Minibinder variants against a Rubellimicrobium cold shock protein

The target is a cold shock protein from Rubellimicrobium.

Target sequence: MAQKVVCYVIESLDNGPAFAVRQDNDQQVYIPKAQAEELNLVEFDEVEAIIVANTIQPDKTPWFAIKTRRLAGAT

Starting binder sequence: QNNFAELFSDGWTFHIDIDTFRELVEQAKHANPEIAKLLKEGSEASIDEMVEKMARIFGLDKEEFRKEFERNFRKYKNQ

The predicted pose of the binder on its target:
């Protein structure tokens, strides 16, 4: 089920995806590279994401972000 | 409110970039292998069925997802 959740970035790979955790339950969210780069995400950024179930390797990362935006510190 | 309007509130635009769309298609093929067949067929009926199946897999609104699917699919197939 698609949901909109607030997350904190825990890892941002240079020229790669970012990973965040949901503020409400600490489950991990995969943020695709294109979004991570567009937003210039770094560790501890607060974001809002529309997430869907991750069907590939969901044990570690149950969520896939289809759209992400920054909540604070945007310039 | 957890309806579709809530997802797009506050100036939020539901706009899936092409690279994210490619990854989402791979997610869908993993969840339902029939989607790979529908992609190869590419007919209007196959597109409608893909939209319905993908929207169901991901719990997205079919009408809104169809708009994003059709916008990205033209880029996807015209490479």
């Amino acid at each position: 089920m698609a949901q909109k959740v607030v997350c904190y970035v825990i890892e941002s790979l240079d020229n790669g995806p970012a990973f965040a955790v949901r503020q409400d339950n600490d489950q991990q969210v995969y943020i695709p590279k294109a979004q991570a780069e567009e937003l210039n995400l770094v560790e501890f950024d607060e974001v809002e994401a529309i997430i869907v179930a991750n069907t590939i390797q969901p044990d570690k990362t149950p969520w896939f972000a289809i759209k992400t935006r920054r909540l604070a510190g945007a310039t | 409110q957890n309806n579709f309007a809530e997802l797009f509130s506050d100036g939020w635009t539901f706009h899936i970039d092409i690279d994210t769309f490619r990854e989402l298609v791979e997610q869908a093929k993993h969840a339902n292998p029939e989607i790979a067949k529908l992609l190869k067929e590419g007919s209007e009926a196959s597109i409608d069925e893909m939209v319905e199946k993908m929207a169901r897999i991901f719990g997205l609104d079919k009408e809104e997802f169809r708009k994003e699917f059709e916008r990205n699919f033209r880029k996807y197939k015209n490479q």

All structures and changes in binding described here are predictions, not measurements.

The modeled complex suggests that the binder loop mutations E6Q and L7Y leave binding about where it starts. Position 6 loses its backbone hydrogen bond to target K4. Y7 lies against target Q3 and K4 as leucine does and also reaches A2, trading a hydrogen bond to K4 for one to the A2 backbone. Gains and losses may cancel, and the starting sequence remains the working design.

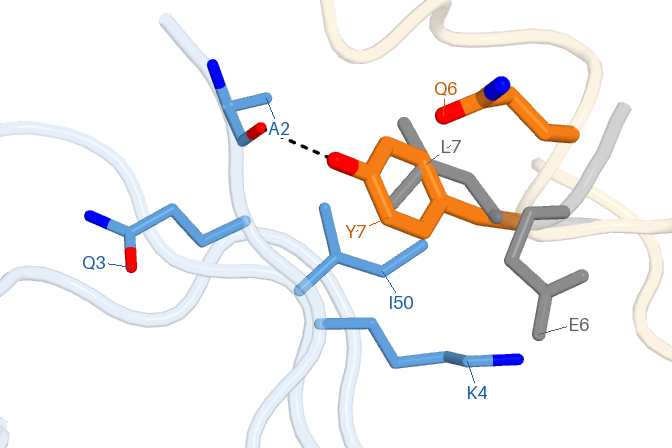
Binder mutations L7Y and E6Q, with old side chains in gray, new ones in orange and target A2, Q3, K4 and I50 in blue. The close-ups each come from a single predicted structure, whose polar contacts are dashed; the text follows the consensus of the predictions, so the two can differ.

Per the model, binding after the loop mutations D17Y and L60Q falls far below that of the working design. Y17 gains contact with target Q35, E38 and K67, but Q60 gives up leucine's packing on target I66, and backbone hydrogen bonds to target A2 and K4 disappear elsewhere. Making a hydrophobic contact polar is a plausible cost, though the tyrosine may share the blame. Neither is kept.

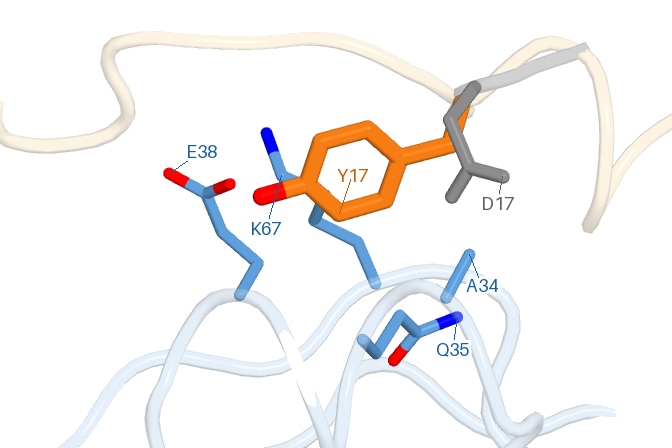
Binder mutation D17Y with target A34, Q35, E38 and K67.

D17N in the loop and L24F in helix 1 are predicted to leave the binder about as potent as the working design. N17, like aspartate, only grazes the target, and F24 covers target F64 and I66 as leucine does. This nonpolar patch seems to accept a larger hydrophobic side chain without rewarding it. The working design stands.

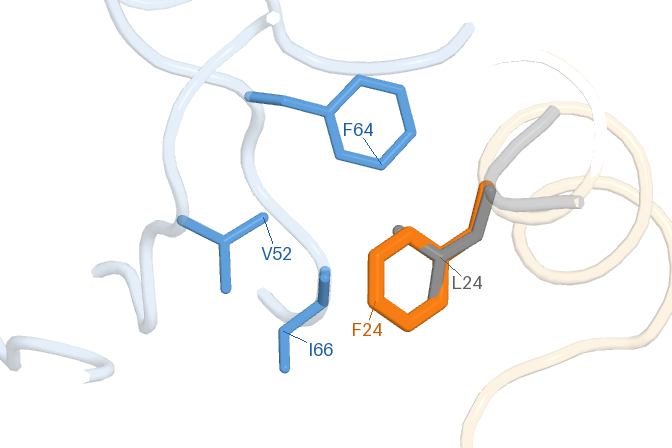
Binder mutation L24F with target V52, F64 and I66.

For the variant with loop mutations F4M and W12Q, we'd expect stronger binding than the working design's. W12 spreads over target E48, I50, K67, T68 and R69, whereas Q12 merely brushes R69, and M4 hardly reaches target I66. Binder F14, however, now settles against target I50 and K67, so the bulky tryptophan may have been keeping other residues off this strand surface. This variant becomes the working design.

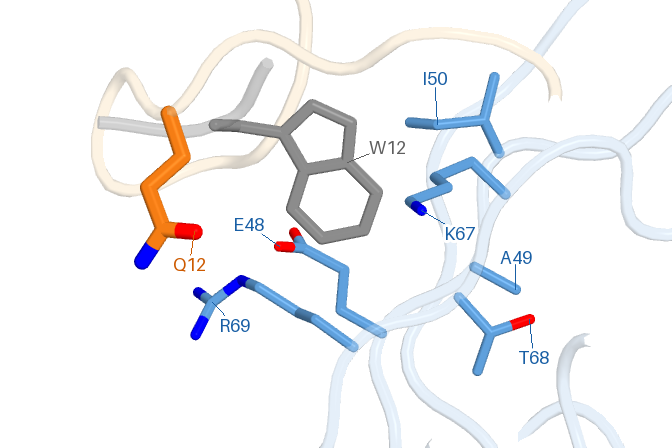
Binder mutation W12Q with target E48, A49, I50, K67, T68 and R69.

Introducing N3Y and L7T into the binder's N-terminal loop raises its predicted affinity over the working design. Position 3 makes no lasting contact before or after, and T7 keeps the backbone hydrogen bond to target K4. Binder L60 picks up target V52, but the contacts offer little explanation for the gain. Both mutations are carried forward.

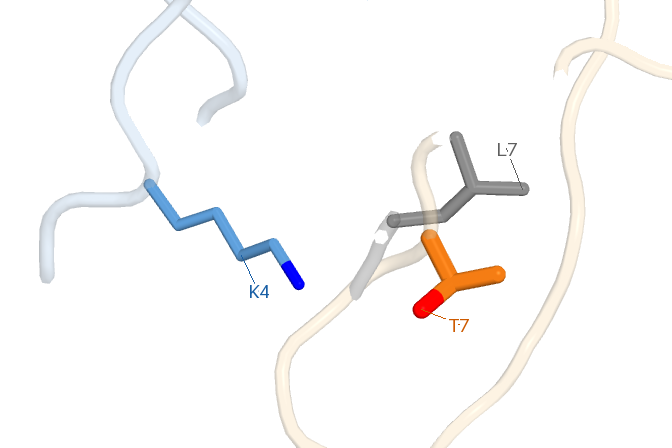
Binder mutation L7T with target K4.

The modeling suggests that E23D and L24R, both in helix 1, greatly loosen binding versus the working design. Beforehand, E23 hydrogen-bonds to target Y30 and rests on Y30, P32 and F64, while L24 covers target F64 and I66. The variant cannot be placed reliably on the target, so its contacts are unknown. Aspartate may be too short for the hydrogen bond, and arginine would bring charge to a nonpolar patch. Both are dropped.

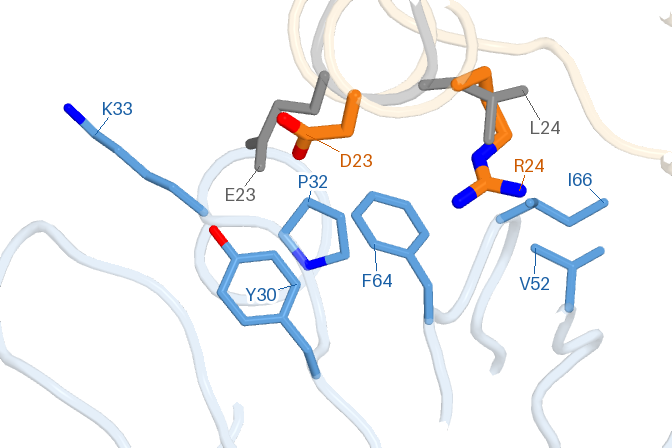
Binder mutations E23D and L24R with target Y30, P32, K33, V52, F64 and I66.

Per the model, binding after the loop mutations E6Q and F14L moves downward from the working design. Position 6 is marginal to the interface either way. F14 spans target I50, I66 and K67, while L14 reaches only I66, and binder L60 also loses target V52. Since E6Q appeared earlier in a neutral variant, the missing aromatic ring is the likelier cause. The working design is unchanged.

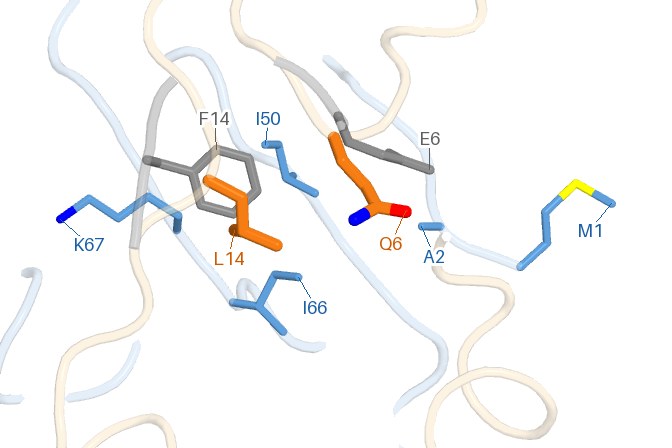
Binder mutations F14L and E6Q with target M1, A2, I50, I66 and K67.

A28G in helix 1 and R56E in helix 3 are expected to render the binder roughly as potent as the working design. Neither position holds on to the target before or after. A backbone hydrogen bond appears between binder F58 and target A2 with no evident net benefit, and the pair is not adopted.

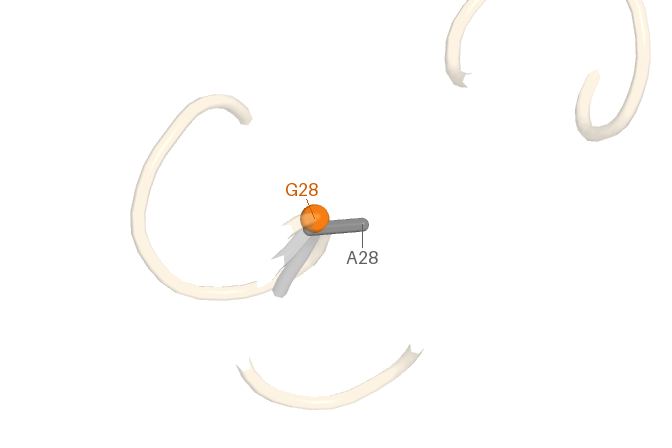
Binder mutation A28G, with no target residue near enough to draw.

For the variant with M4F in the N-terminal loop and R74E in helix 4, we'd expect binding on par with the working design's. Unlike methionine, the restored F4 sits on target I66, but binder F14 loses that same contact, so one ring may simply replace another. Position 74 stays out of the interface. The variant is set aside, though it hints that W12Q mattered more than F4M in their shared gain.

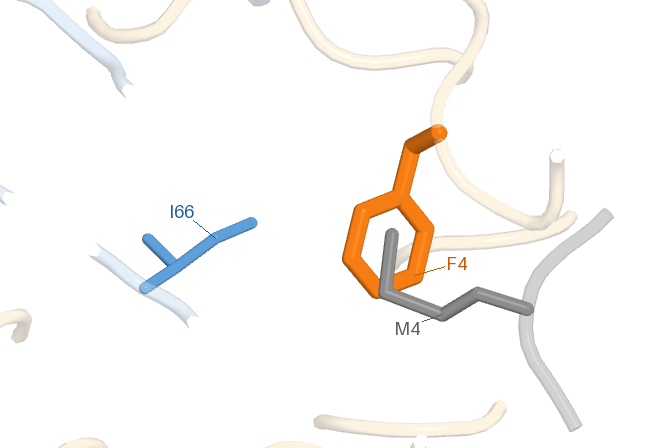
Binder mutation M4F with target I66, the old binder overlaid on the new pose.

Introducing F14P in the loop and E26R in helix 1 sharply lowers predicted affinity relative to the working design. P14 still meets target I50, I66 and K67, and position 26 only skims target I56 in either form. Nearby, however, binder T7 and S9 lose their hydrogen bonds to target K4 and E48, respectively. Proline restricts the backbone and may reshape the loop, at a cost that new contacts from binder E6 and F8 do not repay. Neither mutation is retained.

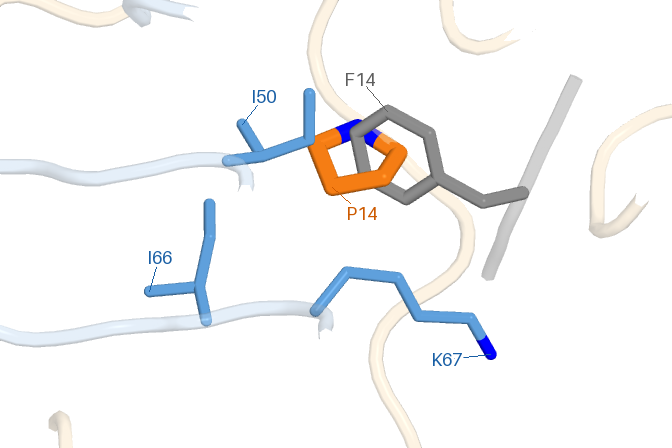
Binder mutation F14P with target I50, I66 and K67, the old binder overlaid on the new pose.

The modeled complex suggests that T7L and Q12W, which restore two starting loop residues, loosen binding versus the working design. Both add contacts: L7 lies along target A2, Q3 and K4, and W12 covers target K4, E48, I50 and K67 through R69, with a hydrogen bond to E48. Yet binder F8 loses target E48, K67 and T68. Tryptophan appears to compete with F8 for one surface, so a residue that touches more need not make a better design. T7 and Q12 stay.

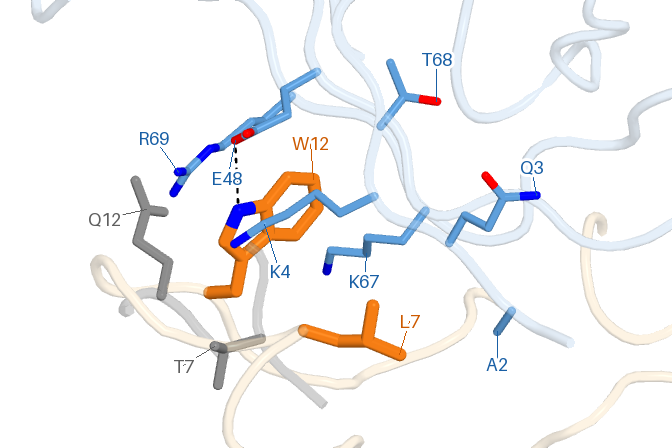
Binder mutations Q12W and T7L with target A2, Q3, K4, E48, K67, T68 and R69.

Per the model, binding after E23A in helix 1 and L60F in the loop following helix 3 drops steeply from the working design. A23 keeps target F64 but loses P32 and the hydrogen bond to Y30. Farther along the helix, binder Q27 and A31 lose their packing on target F64 and T55, respectively. F60 adds target A2 and I66 to leucine's contact with V52. A poorly anchored helix 1 would fit both this and the E23D variant, although neither isolates position 23. The pair is discarded.

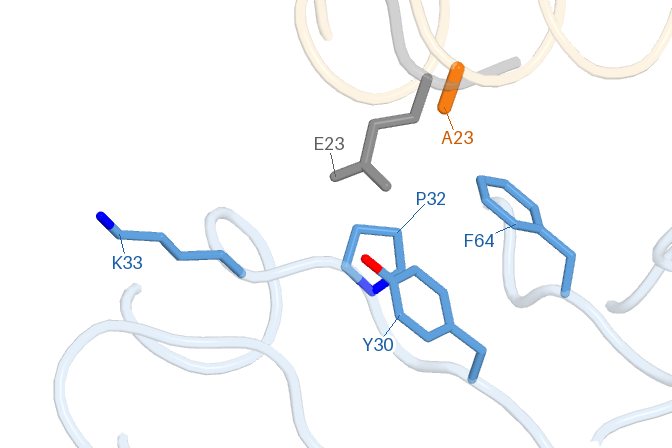
Binder mutation E23A with target Y30, P32, K33 and F64.

The loop mutations S9G and Q12W are predicted to render the binder far less potent than the working design. S9 hydrogen-bonds to target E48 through both backbone and side chain, and glycine keeps neither bond. W12 again spreads over the target's strands while binder F8 loses target E48 and K67. The drop exceeds that of the previous Q12W variant, which suggests that serine helps hold the loop in place. The working design stands.

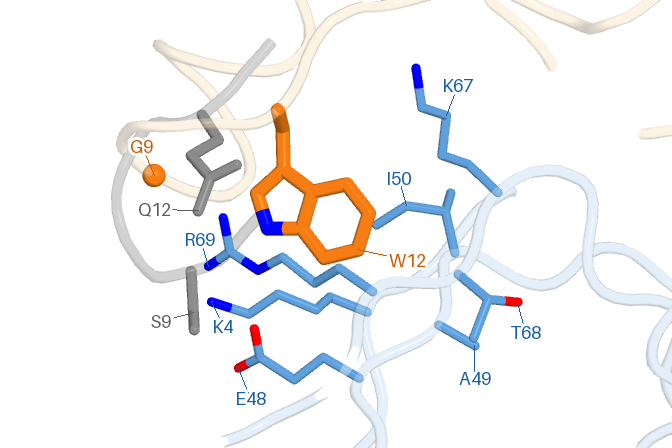
Binder mutations Q12W and S9G with target K4, E48, A49, I50, K67, T68 and R69.

For the variant with loop mutations E6R and F8L, we'd expect weaker binding than the working design's. F8 lies across target E48, I50, K67, T68 and R69, but neither L8 nor R6 finds a stable contact. The hydrogen bonds from binder T7 and S9 go too. Because E6 only grazes target A2, the loss more likely reflects a need for the broad, flat ring at position 8. Neither mutation is kept.

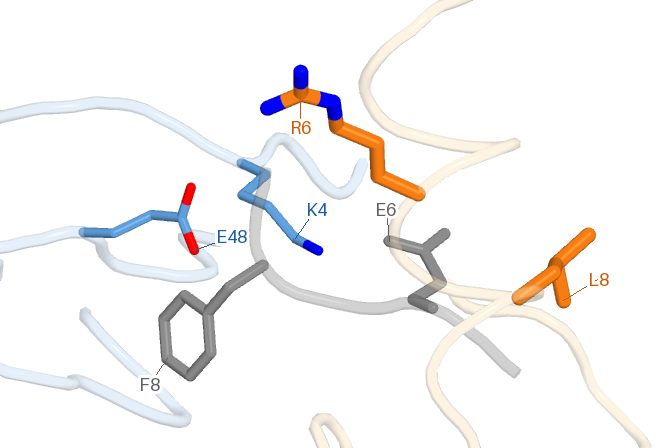
Binder mutations F8L and E6R with target K4 and E48, the old binder overlaid on the new pose.

Introducing E6Y in the loop and L24V in helix 1 lowers computed affinity compared with the working design. Y6 does not engage the target, and V24 retains target F64 but no longer reaches I66. As phenylalanine was tolerated here, valine may simply be too short, and its branched shape is also less suited to a helix. The working design keeps E6 and L24.

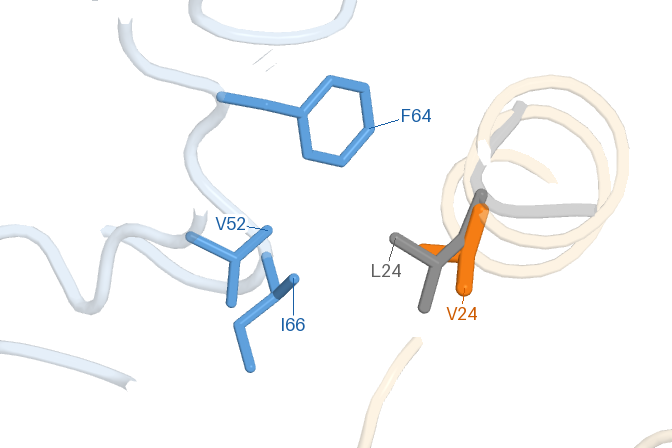
Binder mutation L24V with target V52, F64 and I66.

The modeled complex suggests that the adjacent loop mutations F8E and S9K loosen binding greatly versus the working design. The ring's packing on the target's strands and serine's hydrogen bonds to target E48 vanish, and neither new residue makes a lasting contact. Binder D10 also loses its salt bridge to target R69, and binder T7 its hydrogen bond to target K4. Although this surface carries charges, complementary charge alone seems a poor substitute for shape and hydrogen-bond geometry. Both are dropped.

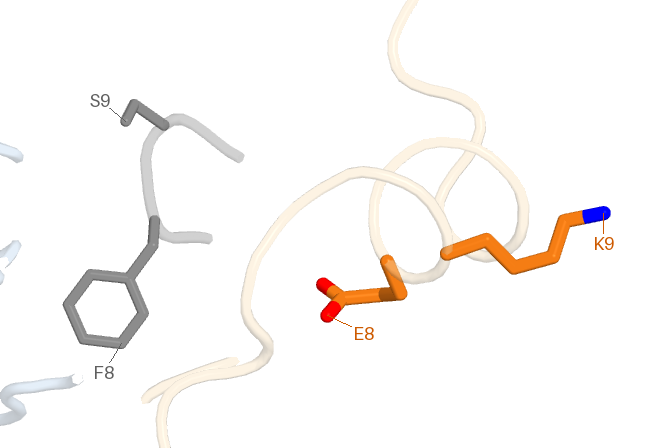
Binder mutations F8E and S9K, the old binder overlaid on the new pose, with no target residue near enough to draw.

The best design overall carries N3Y, F4M, L7T and W12Q. It is predicted to bind better than the starting binder, and its interface is modeled with confidence.

Final binder sequence: QNYMAETFSDGQTFHIDIDTFRELVEQAKHANPEIAKLLKEGSEASIDEMVEKMARIFGLDKEEFRKEFERNFRKYKNQ

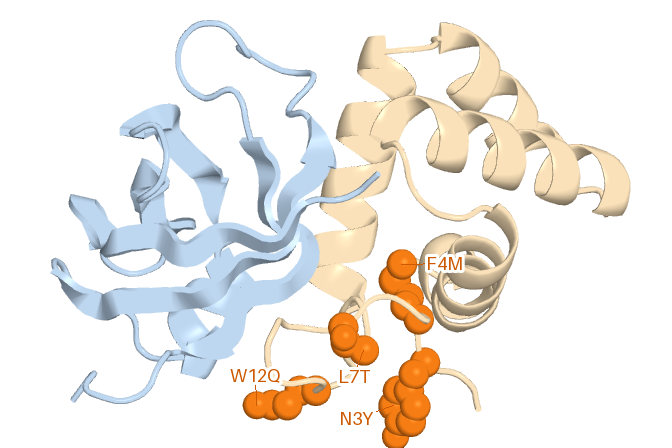
The whole final complex, with the target in pale blue, the binder in pale orange and side chains that differ from the start as orange spheres.

The predictions favor a binder that grips this target with its N-terminal loop and helix 1, though paired mutations leave each residue's role an inference. In the loop, they favor aromatic rings at 8 and 14 over the strand surface around target I50 and K67, a small hydrogen-bond donor at 9 for target E48, and a modest polar residue at 12 that leaves room for F8. Binder D10 pairs with target R69, and the backbone at binder position 7 holds target K4.

In helix 1, they favor glutamate at 23 for target Y30, and leucine or phenylalanine at 24 for target F64 and I66. Binder T20, Q27 and H30, never varied, add hydrogen bonds to target Q35, N54 and T55. Beyond that helix, hydrophobic binder F58 and L60 cover target V52. The changes to avoid, as predicted, are tryptophan at 12, proline or leucine at 14, loss of the ring at 8 or the serine at 9, a shorter side chain at 23, a small or charged one at 24, and possibly a polar one at 60.